The target is a polymerase beta nucleotidyltransferase domain-containing protein from unclassified Halobacteriales.

Target sequence: MTSRGTTEHRRAAEAFAARARTALGDGIETIRLFGSVARGEATDESDVDLFITPRDSERATRLRELAYEVELAFAVPISLTIEPNLDGDHPFVAHVRETGVPLDG

Starting binder sequence: SRLLRRLRRKIIRFAEKLRIYFIFWLESGSGISPEEFINFLLKRIRQFLDQMAVVIAMAAAEEEEEEEEEEEEEEQ

Every structure and binding outcome described here comes from computation, and none has been measured.

## Ser30→Lys

Ser30, in the loop between the binder's two helices, only grazes the target's Pro91. What does a long, positively charged side chain do here?

Prediction: The swap is neutral, and the parent sequence stays. Lys30 makes no lasting contact with the target, so there is probably little to gain or lose.

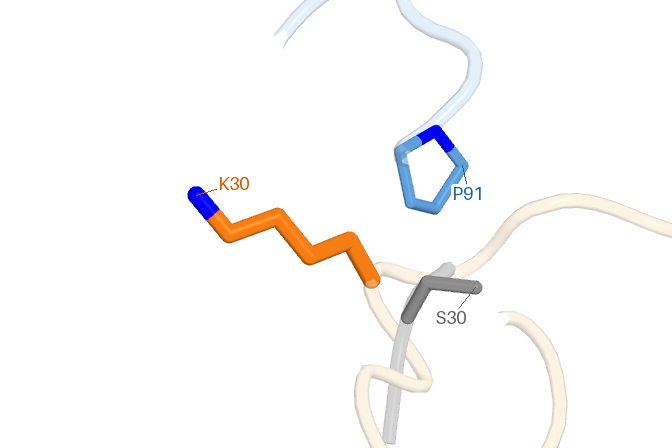
Ser30→Lys near the target's Pro91, with the old side chain in gray, the new one in orange and the target in blue. These views use one predicted model apiece and draw its polar contacts as dashes; the discussion ignores those that don't recur across predictions.

## Ile32→Leu/Gln47→Leu

The binder's loop residue Ile32 rests against the target's Asp89, His90 and Pro91. Gln47, in the second helix, touches the target's Ile82 and hydrogen-bonds to its backbone. Can leucine stand in for both?

Prediction: The mutant ranks far lower and is dropped. No reliable bound structure emerges. Leucine cannot make Gln47's hydrogen bond, which is a plausible cause, but the change of shape at position 32 may also matter.

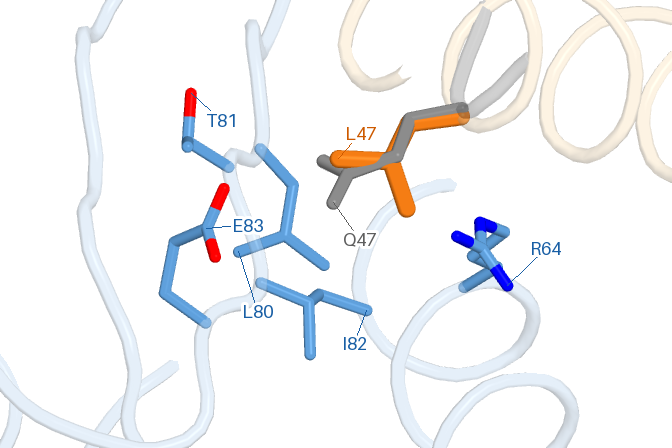
Gln47→Leu, overlaid on the parent's pose, with the target's Arg64 and Leu80 through Glu83.

## Lys17→Met

Lys17, in the binder's first helix, forms salt bridges with the target's Asp47 and Asp49 and touches Ser79. What happens when an uncharged side chain of similar length takes its place?

Prediction: Affinity is predicted to be higher, and this mutant becomes the parent sequence. Met17 gives up the salt bridges and lies against the target's Phe92. Covering an aromatic ring with a flexible, nonpolar side chain seems to be worth more here than charge pairs that must compete with water.

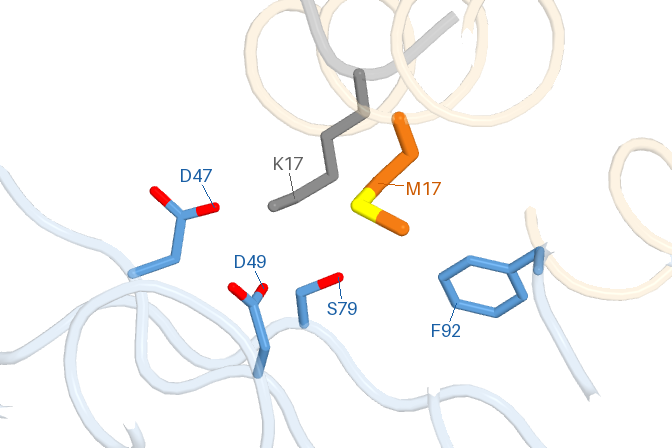
Lys17→Met with the target's Asp47, Asp49, Ser79 and Phe92.

## Asp50→Leu

Asp50, in the binder's second helix, lies against the target's Arg64. Does this position need its negative charge?

Prediction: The mutant ranks about level with the parent sequence and is not kept. Leu50 still touches Arg64, presumably along the nonpolar stem of the arginine, so the charge appears dispensable. In the binder's loop, Ser30 gains contact with the target's Pro91 while Ile32 loses it.

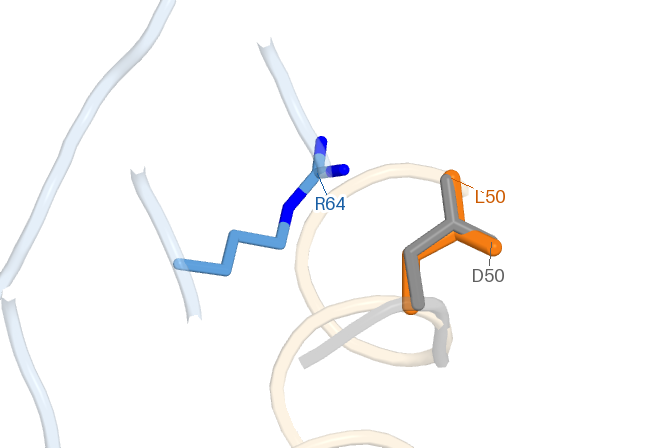
Asp50→Leu beside the target's Arg64.

## Phe40→Lys/Asp50→Tyr

The binder's Phe40, in the second helix, nestles among the target's His90, Phe92 and Val93, while Asp50 meets Arg64. How does the binder fare with a charge at the first site and a ring at the second?

Prediction: This is a large predicted loss, and the parent sequence stands. The mutant has no dependable binding pose. Putting a charge into a largely nonpolar patch is the likelier problem, although the bulk of Tyr50 cannot be ruled out.

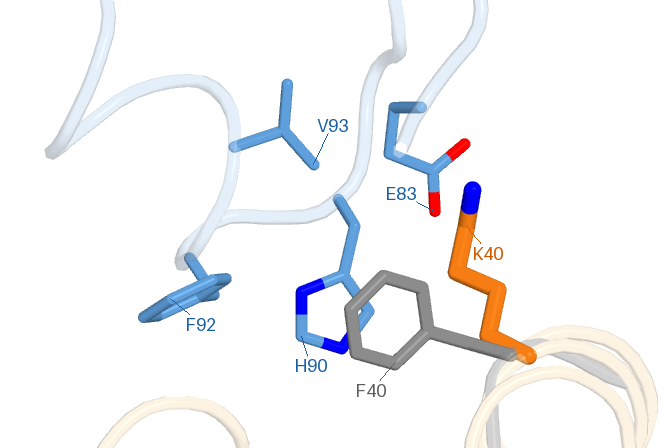
Phe40→Lys, overlaid on the parent's pose, with the target's Glu83, His90, Phe92 and Val93.

## Phe40→Leu/Lys43→Ala

Phe40 contacts the target's His90, Phe92 and Val93, and one helical turn along, the binder's Lys43 forms a salt bridge with the target's Glu83. Will two smaller, nonpolar side chains serve?

Prediction: The pair is expected to reduce affinity sharply and is discarded. Again the binder cannot be placed with confidence. Leucine may fill the patch less well than a ring, and alanine cannot pair with Glu83, but this mutant does not separate the two effects.

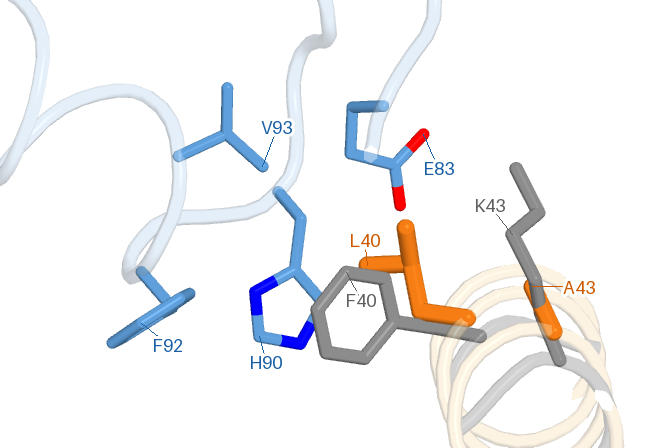
Phe40→Leu/Lys43→Ala, overlaid on the parent's pose, with the target's Glu83, His90, Phe92 and Val93.

## Phe24→Met

Phe24, in the binder's first helix, sits against Pro91, Phe92 and His95 on a target helix. What comes of trading its ring for a flexible chain?

Prediction: The swap is predicted to be beneficial, and Met24 joins the parent sequence. It touches the same three target residues, so the contacts alone do not explain the gain. Methionine may simply mould to this surface more easily.

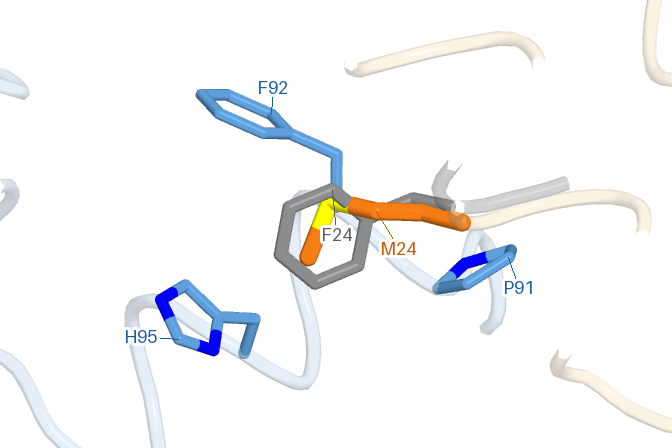
Phe24→Met with the target's Pro91, Phe92 and His95.

## Arg9→Asn/Met58→Asn

The binder's Arg9, in the first helix, touches the target's Pro77. Met58, in the second, lies across the target's Glu65, Tyr68 and Glu69. Can short, polar asparagines take over?

Prediction: The mutant ranks much lower and is set aside, with no trustworthy model of the complex. Asparagine has less reach and less nonpolar surface than either residue, and it favors helices less. Either swap, or both, could be responsible.

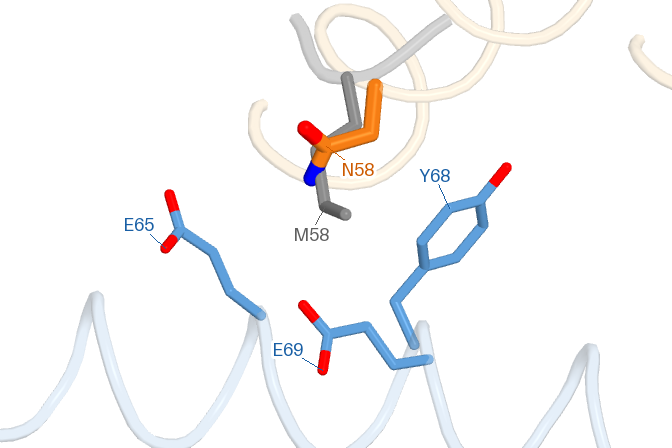
Met58→Asn with the target's Glu65, Tyr68 and Glu69.

## Lys10→Tyr/Ser28→Tyr

In the binder's first helix, Lys10 forms a salt bridge with the target's Glu71, and Ser28 touches the target's Pro91. What do two large aromatic side chains bring?

Prediction: Predicted affinity is far lower, so neither swap is kept. The bound arrangement is too uncertain to read contacts from. Losing the charge pair may hurt, as may crowding Pro91 with a ring where a serine was.

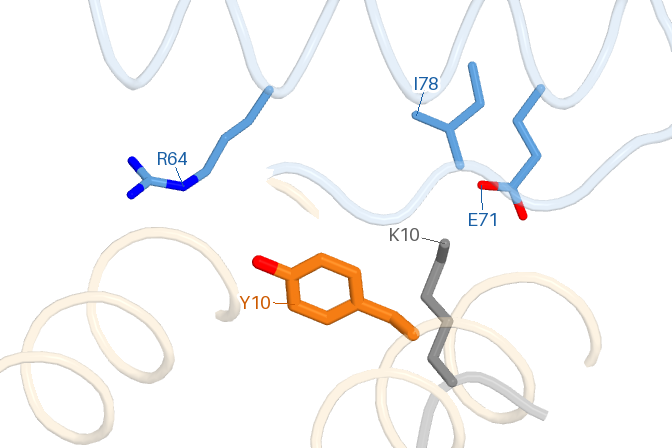
Lys10→Tyr, overlaid on the parent's pose, with the target's Arg64, Glu71 and Ile78.

## Gln51→Thr/Val55→Ile

The binder's Gln51 and Val55, a turn apart in the second helix, touch the target's Arg64 and Tyr68, respectively. What if the first shrinks and the second grows?

Prediction: The result is a predicted gain, and both swaps are carried forward. Thr51 only brushes Arg64, while Ile55 keeps the contact with Tyr68. Isoleucine's extra carbon may cover the ring better, but neither swap can be credited alone.

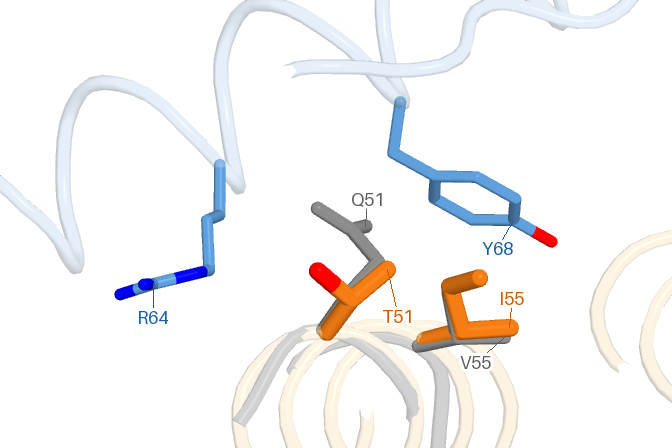
Gln51→Thr/Val55→Ile with the target's Arg64 and Tyr68.

## Ile32→Val/Phe37→Asn

In the parent sequence, the loop residue Ile32 now touches the target's Asp89 and His90. Phe37, in the binder's second helix, has no stable partner on the target. How do a shorter branched residue and a polar one compare?

Prediction: The mutant ranks higher and becomes the parent sequence. Val32 touches only Asp89, and Asn37 makes a new hydrogen bond to His90. The binder's Lys43 and Arg44 also settle against the target's Glu83 and Thr81, respectively. The hydrogen bond is an attractive explanation, though the smaller Val32 may contribute.

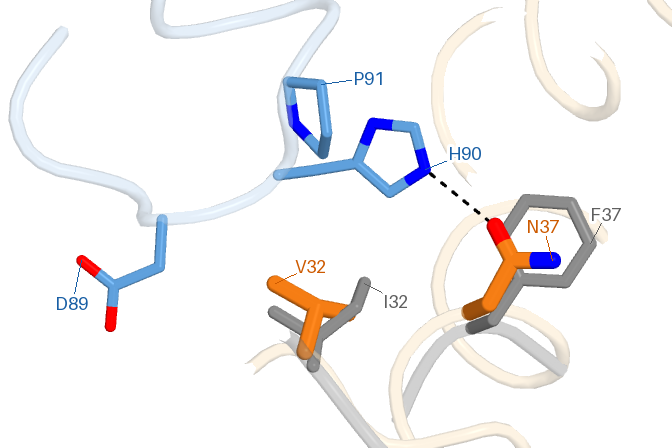
Ile32→Val/Phe37→Asn with the target's Asp89, His90 and Pro91.

## Ile12→Arg/Glu67→Ala

Neither Ile12, in the binder's first helix, nor Glu67, in its second, holds a contact with the target. Does making the binder more positive at these sites matter?

Prediction: Predicted affinity is about the same, and the parent sequence is retained. Both new residues stay clear of the target, which probably explains the result. The binder's Lys43 loses its close packing with the target's Glu83, at no evident cost.

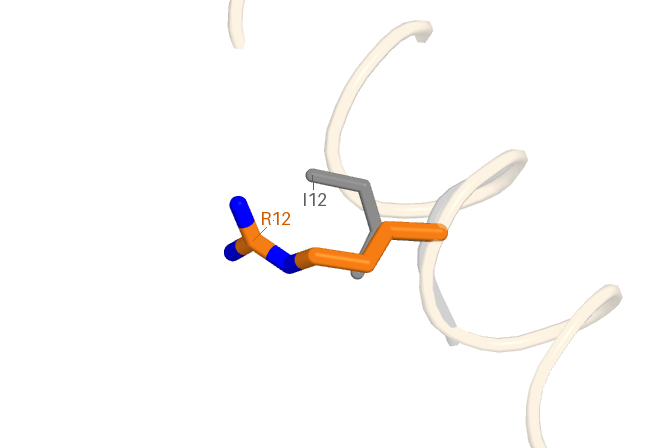
Ile12→Arg, with no target residue near enough to be drawn.

## Arg44→Asn

Arg44, in the binder's second helix, touches Thr81 and forms a salt bridge with Glu83, both on a target strand. Is a shorter, neutral polar residue enough?

Prediction: The swap is predicted to be deleterious, and Arg44 stays. Asn44 hardly reaches either partner. The binder also loses the packing of Lys43 against the target's Glu83 and a salt bridge from Asp50 to the target's Arg64. Arginine's length and charge both seem useful here.

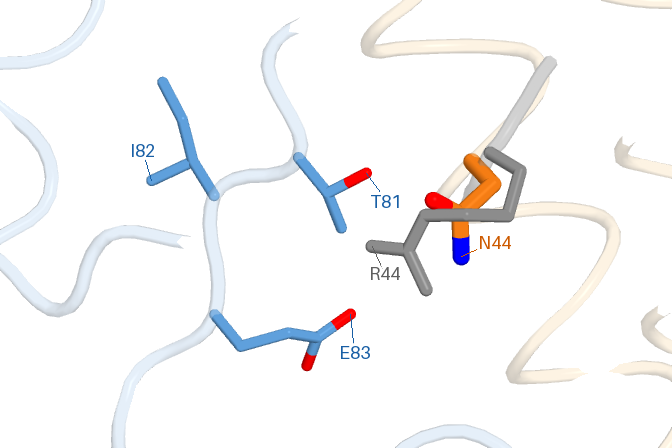
Arg44→Asn with the target's Thr81, Ile82 and Glu83.

## Phe40→Leu

The binder's Phe40 still contacts the target's His90, Phe92 and Val93. What does leucine do here when Lys43 is left in place?

Prediction: The mutant ranks far lower and is not kept. Leu40 retains only His90, which the binder's Tyr21 now also touches. The binder's Arg44, Gln47 and Asp50 lose contacts with the target's Thr81, Ile82 and Arg64, respectively. The ring appears to fill the patch and help seat the whole second helix, so its removal could account for both earlier losses involving position 40.

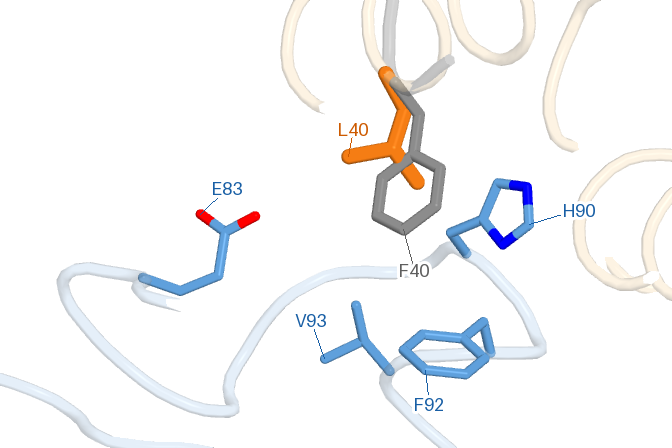
Phe40→Leu with the target's Glu83, His90, Phe92 and Val93.

## Tyr21→Asp/Phe40→Tyr

Tyr21, in the binder's first helix, leans on the target's Phe92, which Phe40 also touches along with His90 and Val93. What follows if position 21 turns acidic and the ring at 40 gains a hydroxyl?

Prediction: The pair is expected to reduce affinity, and the parent sequence holds. Asp21 still touches Phe92. Tyr40 keeps all three partners and adds a hydrogen bond to the target's Glu83. The binder's Arg44 loses its Glu83 salt bridge and shifts from Thr81 to Phe92, its Lys43 stops packing against Glu83, and its Trp25 reaches Pro91. The hydroxyl may compete for Glu83, or aspartate may be a poor neighbor for Phe92.

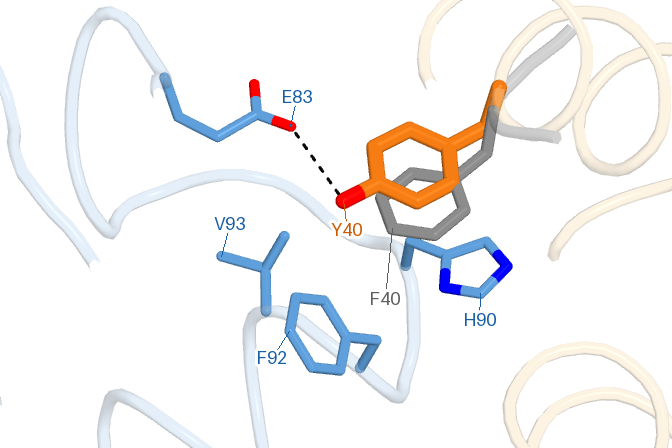
Phe40→Tyr with the target's Glu83, His90, Phe92 and Val93.

## Glu16→Arg

Glu16, in the binder's first helix, makes no sustained contact with the target. Does reversing its charge have an effect?

Prediction: The ranking is essentially unchanged, and the swap is left out. Arg16 finds no partner either, suggesting that charge at this site counts for little.

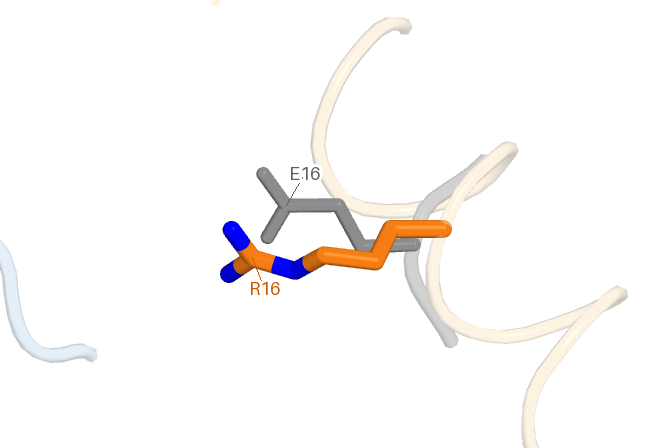
Glu16→Arg, with no target residue close enough to show.

## Leu26→Lys

Leu26, late in the binder's first helix, has no steady hold on the target. What happens when this nonpolar residue becomes charged?

Prediction: There is no clear predicted gain or loss, so Leu26 remains. Lys26 likewise stays off the target, and the interface seems indifferent to it.

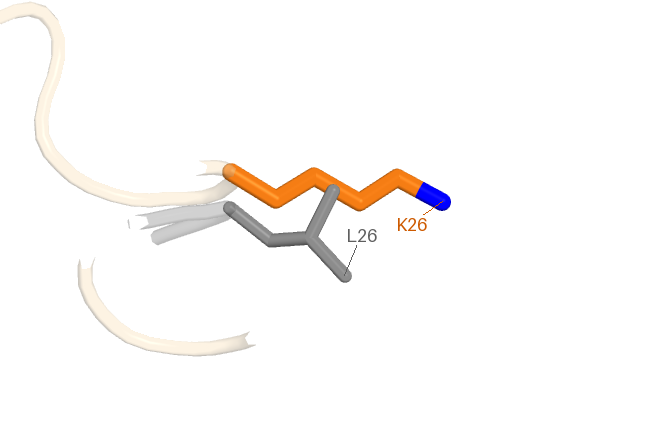
Leu26→Lys, with no target residue within drawing range.

## Glu70→Ala

Glu70, in the binder's acidic tail, does not engage the target. Is one less negative charge felt?

Prediction: The swap is predicted to be neutral and is not adopted. Ala70 makes no stable contact and is probably too far from the interface to matter.

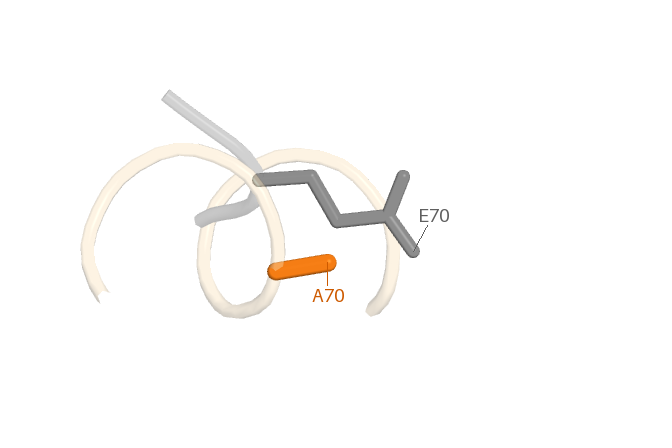
Glu70→Ala, with the parent binder overlaid on the mutant's pose and no target residue near enough to be drawn.

## Ser30→Val

The binder's Ser30 lightly brushes the target's Pro91. How does a small nonpolar residue fare in this loop?

Prediction: The mutant ranks about the same, and the parent sequence is unchanged. Like lysine before it, Val30 forms no lasting contact, so this position appears to add little. The binder's Lys43 and Arg44 lose some packing against the target's Glu83 and Thr81, without a clear penalty.

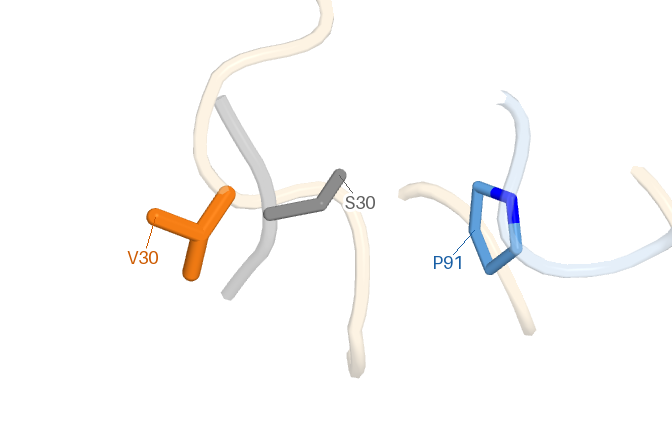
Ser30→Val near the target's Pro91.

## What the target asks of a binder

The best design carries Lys17→Met/Phe24→Met/Ile32→Val/Phe37→Asn/Gln51→Thr/Val55→Ile. It ranks far higher than the starting binder, and its interface is predicted with confidence.

Final binder sequence: SRLLRRLRRKIIRFAEMLRIYFIMWLESGSGVSPEENINFLLKRIRQFLDTMAVIIAMAAAEEEEEEEEEEEEEEQ

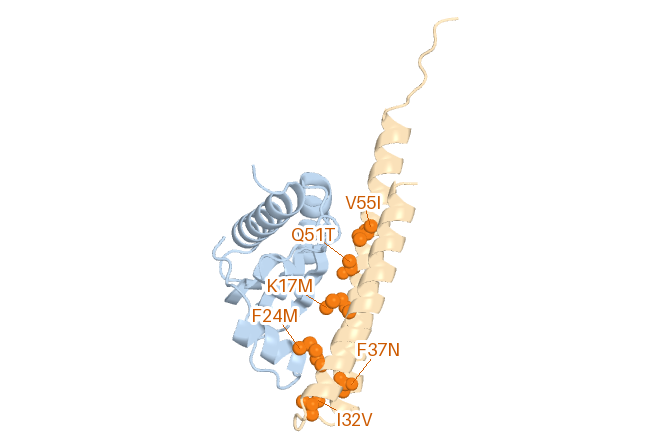
The final complex, with the target in pale blue, the binder in pale orange and the side chains that differ from the start as orange spheres.

The predictions favor nonpolar cover for the target's Pro91, Phe92, Val93 and His95. The binder supplies it with methionines at 17 and 24, Tyr21 and above all Phe40, whose ring leucine cannot replace. At the edge of this patch, the favored pairing is the binder's Val32 against the target's Asp89 with Asn37 hydrogen-bonded to the target's His90.

Along the target's strand, the predictions favor a long, positive side chain at binder position 44 to pair with Glu83. The binder's Lys43 shares that partner, and its Gln47 bonds to the backbone of the target's Ile82. On the target helix bearing Arg64, Glu65 and Tyr68, the favored design uses nonpolar Val54, Ile55 and Met58, while binder position 50 accepts aspartate or leucine. The binder's Arg9, Lys10 and Arg13 form salt bridges to the target's Asp47, Glu71 and Asp49, respectively, though none of these was tested alone.

The predictions argue against removing the ring at binder position 40 or shortening Arg44 to asparagine. They also counsel caution with swaps at 9, 10, 21, 28, 43, 47 and 58, although each lost ground only in a double mutant. The swaps tried at binder positions 12, 16, 26, 30, 67 and 70, which touch the target barely or not at all, leave predicted affinity about where it was.